A binder for this site on a bacterial CopY-family transcriptional repressor faced a mixed chemical problem. The largely helical surface placed leucines, alanines and aromatic rings beside acidic and basic side chains, so a partner had to cover nonpolar patches without stranding the neighbouring charges away from water.

The target sequence was: MKGIRFRPEQQGLRAALFDLEADIMEVVWAQGWQEFAVADVQRVLEREREIAYTTVMTTLGRLHDKGLLDRVRDGRRYLYRPRMSRAAFTETMARELLGSLSGLGHEQALALLVDQVAESDAEELRKLEALIRKRKRELQR

The starting design, a 93-residue minibinder, was: SLEKFREKLTKQLEEALKEVKKLKKEAVTEQQKRIAKLVELPIKFALAILEALKKEGDEKEKLKKIAFITKQIKIRLKFLAADIKEEKEKRAQ

Folding the sequences together gives this model.
């Protein structure tokens, strides 16, 4: 599966929408739904706040466009299905965080992190070693 | 100011580091332990980059990238916390 597409240039606007997106995904995962509608999500969210049906509908569409949900038409509405579990989503995206940071450079910062990892398990050291090799290849170009 | 922006990010990442260390201790499943380790490394690296920027001079676009990544880290910690809570509740039944 392709990873979730993020658009760094939209950080300010994304922060507001991202919070509701995260809240909605948590509702879906906590409820254990295999399939759900806009009204199902709205009903759960309304336990804590007033929220318009159209706001939930628009946000579910964005989650679908980001690849977190599948959807099918059911007459004049969509039914949505989560594409992955909470744990699977969290693990998949966590792996991309370190790679995103390594693109900023800062070889000295990587060296300091390697020193800190010296007391950690071998898996963490292998991950840092791979990033250092990737960085070295970038510098040789 | 870029210095104040960097200091805000540093504080947020220091708080995230405390949270991930707590969650690592609380983790129940092997997947949860693995996720905590995967999130902890980018937090430490981001803090190290901010320390280098403090010494060498702040750069707006790097700070923006780190801000975006910091938000993503916080969301992942929230999900990890929820996953751990859910697993503990299941086992308590």
């Amino acid at each position: 599966m392709k990873g979730i597409r993020f658009r760094p240039e939209q950080q300010g606007l994304r922060a507001a929408l991202f919070d509701l997106e995260a809240d909605i995904m948590e509702v879906v995962w906590a409820q254990g739904w295999q399939e759900f509608a806009v009204a199902d999500v709205q009903r759960v969210l309304e336990r804590e706040r007033e929220i318009a049906y159209t706001t939930v509908m628009t946000t579910l569409g964005r989650l679908h466009d980001k690849g977190l949900l599948d959807r099918v038409r059911d007459g004049r509405r969509y039914l949505y299905r989560p594409r992955m579990s909470r744990a699977a989503f969290t693990e998949t995206m966590a792996r991309e965080l370190l790679g995103s940071l390594s693109g900023l450079g800062h070889e000295q910062a990587l060296a300091l992190l390697v020193d800190q990892v010296a007391e950690s398990d071998a898996e963490e050291l292998r991950k840092l070693e791979a990033l250092i090799r990737k960085r070295k290849r970038e510098l040789q170009r | 100011s870029l210095e104040k922006f960097r200091e805000k990010l540093t504080k947020q990442l220091e708080e995230a580091l405390k949270e991930v260390k707590k969650l690592k201790k609380e983790a129940v499943t092997e997947q949860q332990k693995r996720i905590a380790k995967l999130v902890e490394l980018p937090i430490k690296f981001a803090l190290a980059i901010l320390e280098a920027l403090k010494k060498e001079g702040d750069e707006k676009e790097k700070l923006k990238k780190i801000a975006f990544i910091t938000k993503q880290i916080k969301i992942r910690l929230k999900f990890l916390a929820a996953d751990i809570k859910e697993e503990k509740e299941k086992r308590a039944q």

All structures and binding changes described here were computational predictions, not experimental observations. Each step mutated the best design so far, called the incumbent.

## Step 1: V39F

V39F enlarged a valine in binder helix 2 that only grazed target A94. The variant's predicted engagement with the target remained steady, and the starting design was kept. F39 reached target T90, A94 and L97, but this added contact brought no evident advantage.

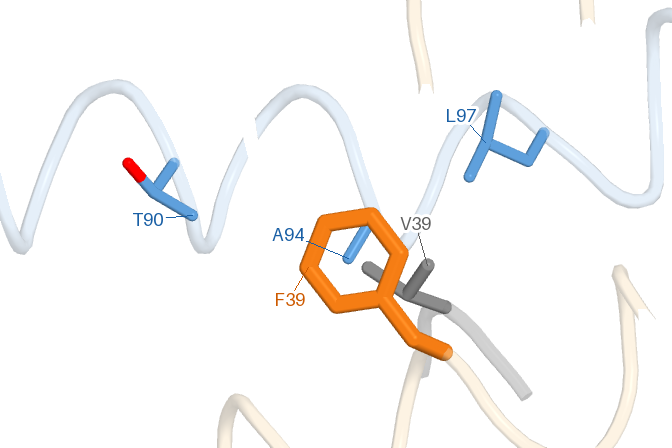
V39F beside target T90, A94 and L97, with the old side chain gray, the new one orange and target residues blue. Each close-up shows one of several predicted models, with close polar atoms joined by dashes; the text follows the consensus of the predictions, so the two can differ.

## Step 2: F68W and I69V

F68W and I69V altered helix 3, where F68 had touched target F6 and I69 had met S100 and L101. As a result, predicted affinity decreased, and the pair was discarded. W68 lay against target A16 and L97, and V69 against L97 and L101. Either the bulkier ring or the shorter aliphatic chain may have fitted less well.

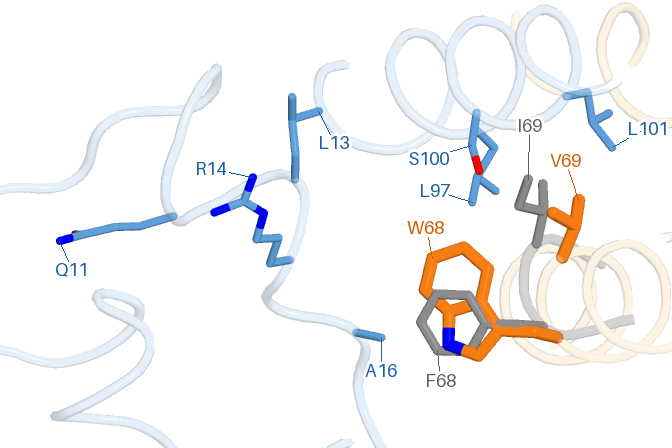
F68W and I69V near target A16, L97, S100 and L101.

## Step 3: I75Y

I75Y replaced a helix 3 isoleucine resting on target A22. Relative to the incumbent, the variant was predicted to bind about equally well and was not adopted. Y75 kept that contact and hydrogen-bonded to target D19, a gain perhaps offset by the cost of taking both polar groups from water.

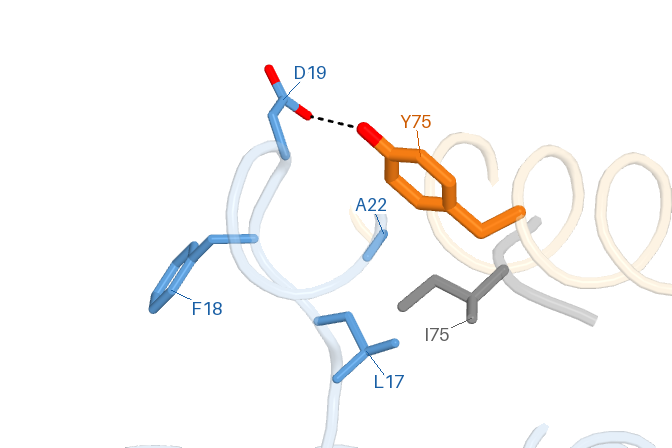
I75Y beside target D19 and A22.

## Step 4: F79L

F79L removed a helix 3 ring seated among target A22, W29, R86 and F89. Compared with the incumbent, it produced looser modelled binding and was rejected. L79 retained only target W29 and F89, suggesting that leucine, although hydrophobic, filled this partly aromatic pocket less completely.

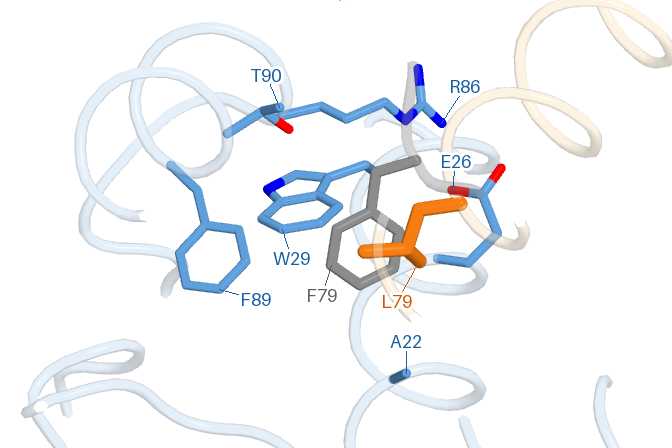
F79L among target A22, W29, R86 and F89.

## Step 5: E86Y

E86Y replaced a glutamate late in binder helix 3 that formed a salt bridge with target R86. In this variant the computed interaction was weakened, so glutamate stayed. Y86 found no lasting contact, and the lost charge pairing was the likely cause.

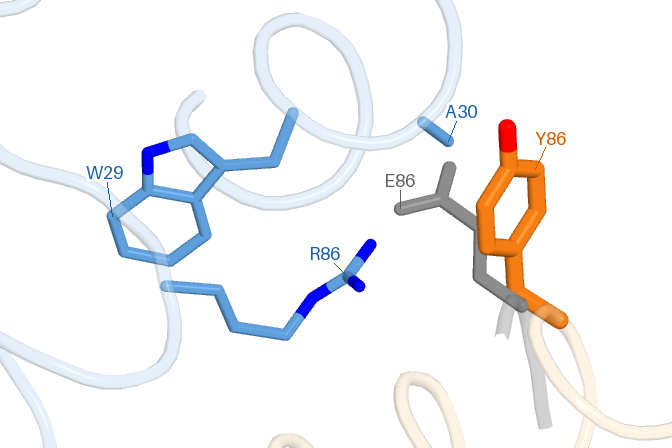
Binder E86Y near target W29 and R86.

## Step 6: K78H and F79L

K78H replaced a helix 3 lysine paired with target D23, while F79L again removed the ring lying against target A22, W29, R86 and F89. Carrying both, the modelled complex appeared far less stable than the incumbent, and neither was kept. H78 merely brushed target E26, and L79 met E26, W29, R86 and F89 but again missed A22. The penalty exceeded that of F79L alone, implying that histidine added harm in this combination.

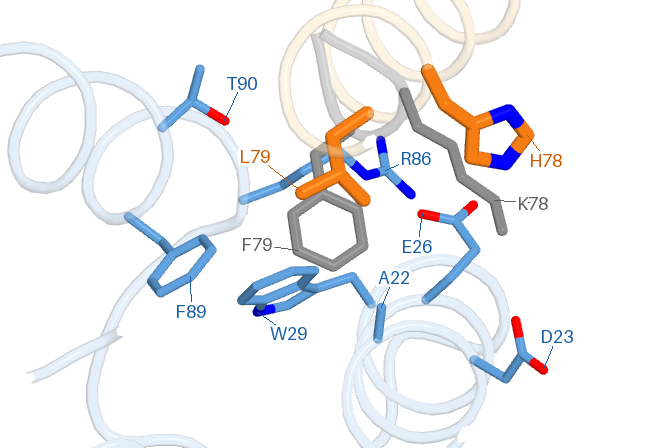
K78H and F79L near target A22, D23, E26 and W29.

## Step 7: Q72L

Q72L made a nonpolar residue of a helix 3 glutamine that touched target L97. The variant's engagement was predicted to remain steady, leaving the incumbent in place. L72 contacted target A16 and F18 instead, apparently exchanging one patch for another of similar value.

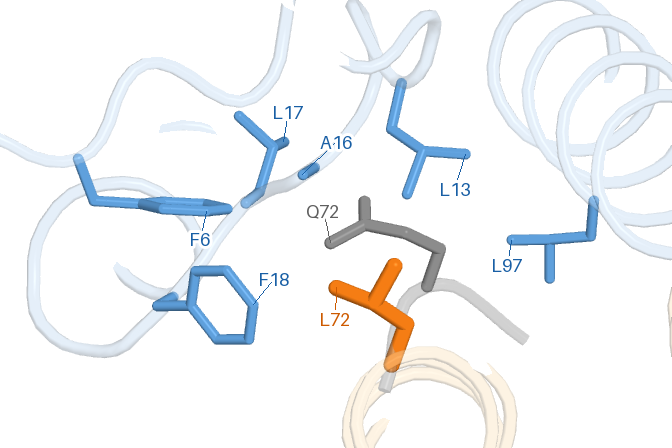
Q72L near target A16, F18 and L97.

## Step 8: K78E and E86V

K78E and E86V changed the helix 3 salt-bridge partners of target D23 and R86, respectively. Computed affinity decreased as a result, and the pair was dropped. E78 had no persistent partner, and V86 scarcely reached target R86. Losing the glutamate could have sufficed, as step 5 suggested, although a new negative charge near target D23 may also have hurt.

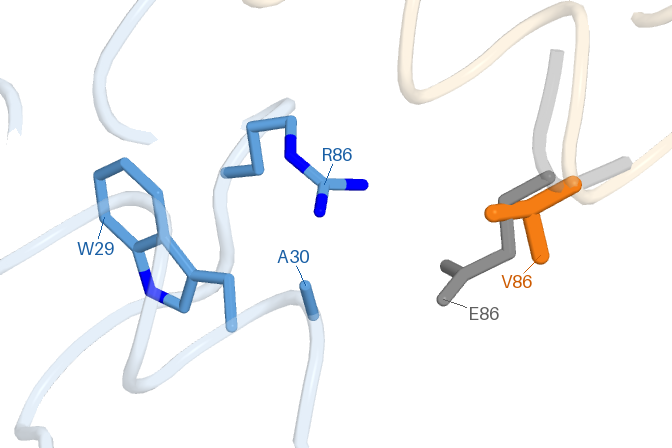
Binder E86V near target W29, A30 and R86.

## Step 9: P42A and K78L

P42A replaced a helix 2 proline lying on target L97, and K78L replaced the lysine paired with target D23. Relative to the incumbent, the variant was predicted to bind better, and both mutations were carried forward. A42 touched target L97 and L98, and binder L38 gained target A94, whereas L78 made no stable contact.

Proline lacks the backbone amide hydrogen that helical hydrogen bonding requires, so alanine may have let helix 2 settle more regularly. Neither mutation was tested alone, but the bridge to target D23 was evidently dispensable in this setting.

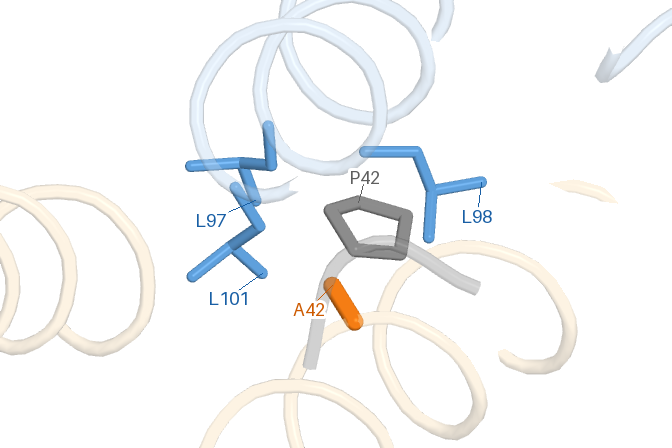
P42A beside target L97, L98 and L101.

## Step 10: R76M

R76M replaced a helix 3 arginine that lay against target F89, T90 and M93 without a salt bridge. Compared with the new incumbent, it produced tighter predicted binding and was retained. M76 contacted target T90, M93, A94 and L97. Methionine probably suited this mostly nonpolar patch because it offered a long, flexible chain without the cost of burying an unpaired charge.

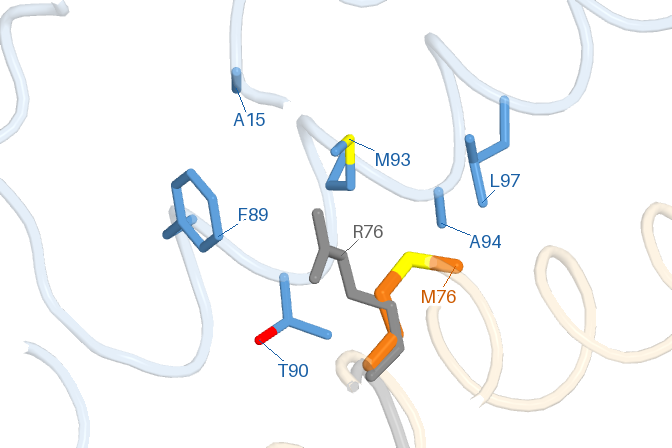
R76M among target T90, M93, A94 and L97.

## Step 11: K64E

K64E reversed a helix 3 charge that had no regular target contact. The modelled interaction was preserved, and the mutation was not taken up. E64 likewise found no partner, which probably explained the indifference to its charge.

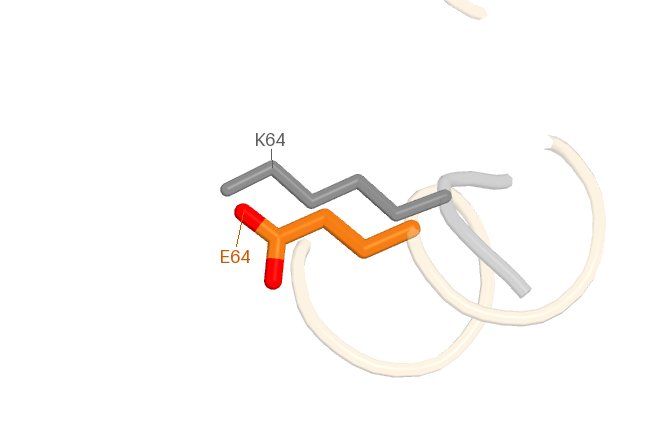
K64E, with no target residue close enough to be drawn.

## Step 12: A16L and K90R

A16L in binder helix 1 and K90R in helix 3 changed residues without sustained target contacts. Carrying them, the computed complex appeared as stable as the incumbent, which was kept. Neither new side chain engaged the target, consistent with positions outside the interface.

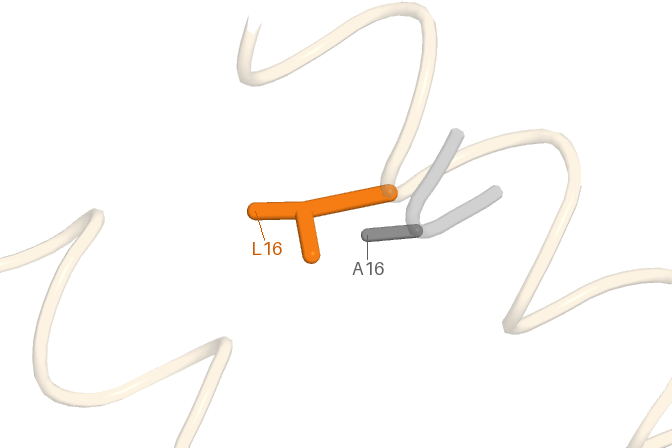
Binder A16L, with no target residue near enough to show.

## Step 13: I35Y and L38M

I35Y and L38M altered helix 2, where I35 had touched target A87, T90 and E91, and L38 had covered A94, R95 and L98. The variant's predicted engagement faded, and it was set aside. Y35 added hydrogen bonds to target E91 and the A87 backbone, but binder Q31 lost its own bond to E91, and M38 missed target L98. Tyrosine may have displaced an existing polar partner, although its effect could not be separated from that of methionine.

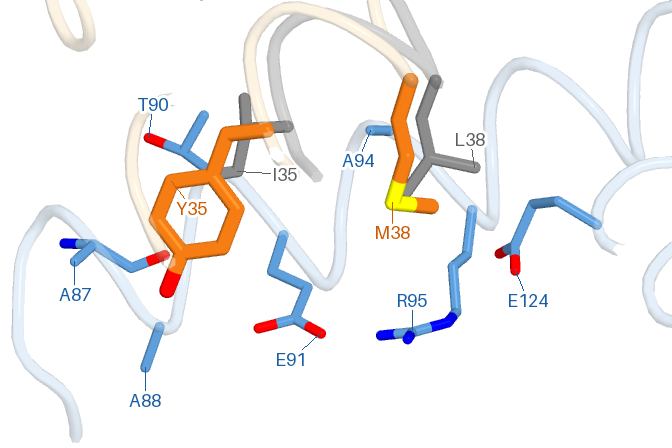
I35Y and L38M near target A87, E91, A94 and R95.

## Step 14: L41V and A46P

L41V and A46P changed helix 2 residues touching target V117 and L101, respectively. Expected affinity held, and the incumbent stood. V41 met target L98, P46 had no steady contact, and binder I49 lost target L101 and H106. The contacts did not explain why these losses, and a proline within a helix, were tolerated.

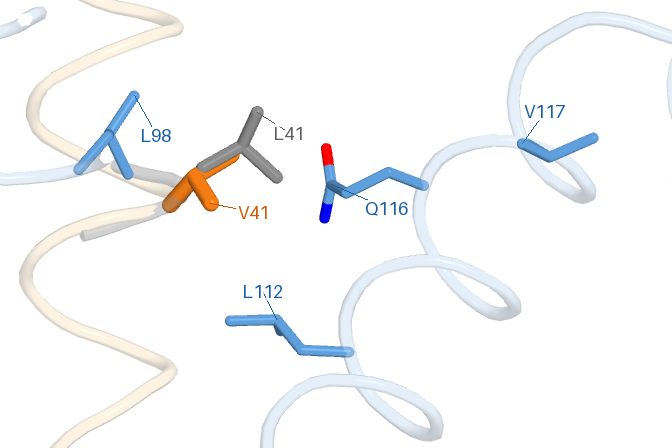
L41V near target L98 and V117.

## Step 15: F79R

F79R put a charge in place of the ring that now contacted target L17, A22, W29, R86 and F89. Relative to the incumbent, it was predicted to bind far worse and was rejected. R79 formed a salt bridge with target E26 but gave up L17, A22 and W29, while binder Q72 and I75 also lost contacts. The ion pair apparently could not repay the lost nonpolar packing.

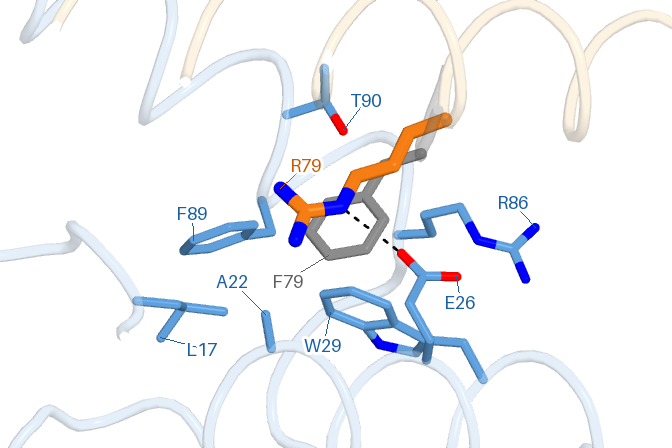
F79R among target L17, A22, E26, W29 and F89.

## Step 16: L38I and F45Y

L38I and F45Y modified helix 2, where L38 met target A94, R95 and L98, and F45 lay among L101, S102, L110 and L113. Together they produced modelled binding equivalent to the incumbent's and were not retained. I38 lost target L98, whereas Y45 kept the ring's partners and added A109. Both substitutions probably conserved enough of the original shape.

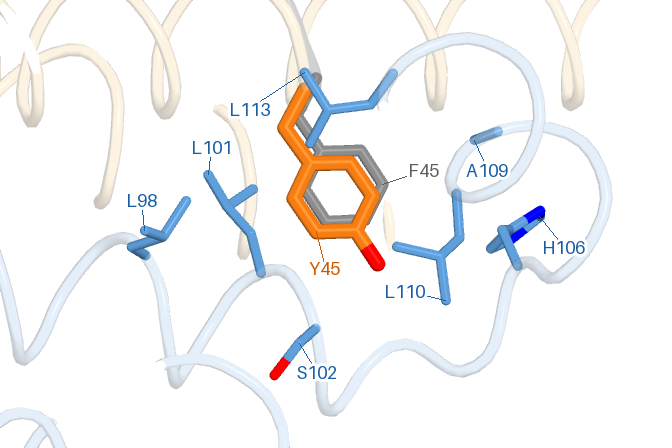
F45Y among target L101, S102, A109, L110 and L113.

## Step 17: A16L

A16L, now alone, enlarged the binder's helix 1 alanine, which had no lasting target partner. The predicted interaction was preserved, and alanine stayed. The leucine also remained out of contact, in agreement with step 12.

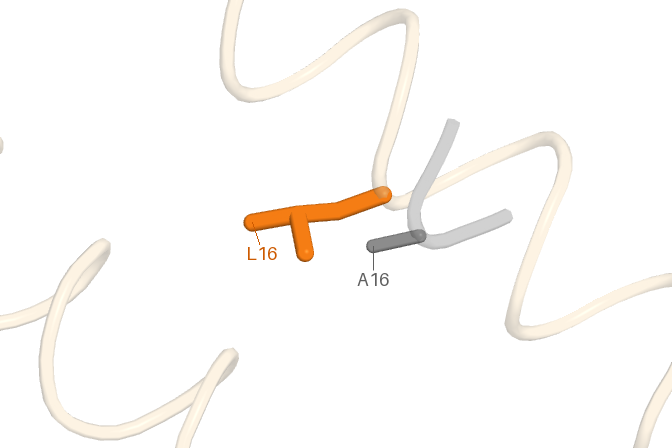
Binder A16L, with no target residue within drawing range.

## Step 18: L38V and I75L

L38V shortened the leucine on target A94, R95 and L98, while I75L reshaped the residue on target A22. Carrying both, the modelled complex appeared about as stable as the incumbent and did not replace it. V38 lost target L98, L75 added target L17, and binder M76 lost target A94 and L97. Gains and losses in packing may have balanced.

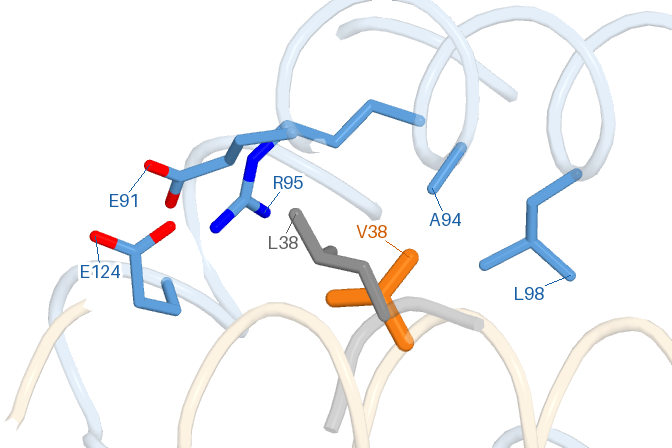
L38V near target A94, R95 and L98.

## Step 19: L38I

L38I alone moved the branch point of the side chain covering target A94, R95 and L98. The variant's computed engagement remained steady, and leucine was kept. I38 touched only target A94 and R95, suggesting that reaching L98 from this position mattered little.

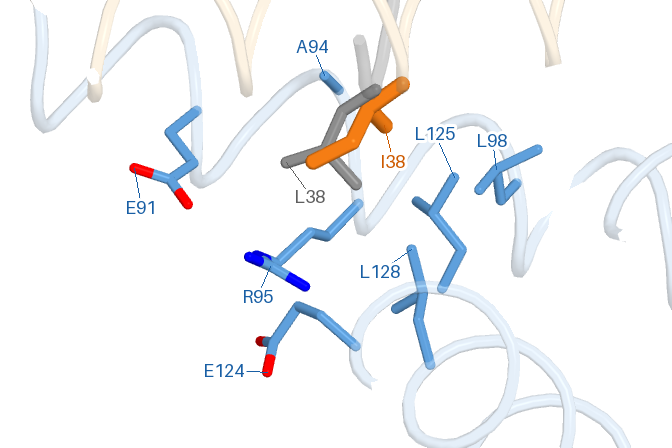
L38I beside target A94, R95 and L98.

## The final design and the demands of the site

The best design carried P42A, K78L and R76M. It was predicted to bind far better than the start, with a confidently modelled interface.

Its sequence was: SLEKFREKLTKQLEEALKEVKKLKKEAVTEQQKRIAKLVELAIKFALAILEALKKEGDEKEKLKKIAFITKQIKIMLLFLAADIKEEKEKRAQ

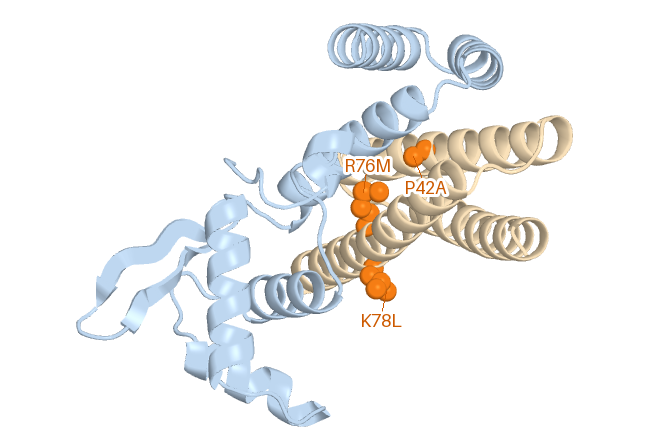
The final complex, with the target pale blue, the binder pale orange and the side chains changed by P42A, K78L and R76M as orange spheres.

The predictions favored a nonpolar face built from binder helices 2 and 3. On helix 3, they preferred phenylalanine at 79, against target L17, A22, W29 and F89, and methionine over arginine at 76, against target M93, A94 and L97. On helix 2, the favored design placed aliphatic residues at 35 and 38, an aromatic ring at 45 among the target's leucines, and alanine at 42, whose apparent benefit was seen only together with K78L. Polar contacts bordered this face, including binder Q31 and R34 with target E91, and binder D83 and E86 with target R86. Of these, the acid at binder position 86 had direct support from a single mutation.

The predictions argued against shrinking or charging binder F79, removing that acid, or introducing the pairs F68W with I69V and I35Y with L38M. Binder positions 38, 39, 72 and 75 accepted some alternatives without gain, as did the positions tested outside the interface. Overall, the models favored well-fitted hydrophobic side chains, and a new hydrogen bond or salt bridge was no assurance of better predicted binding.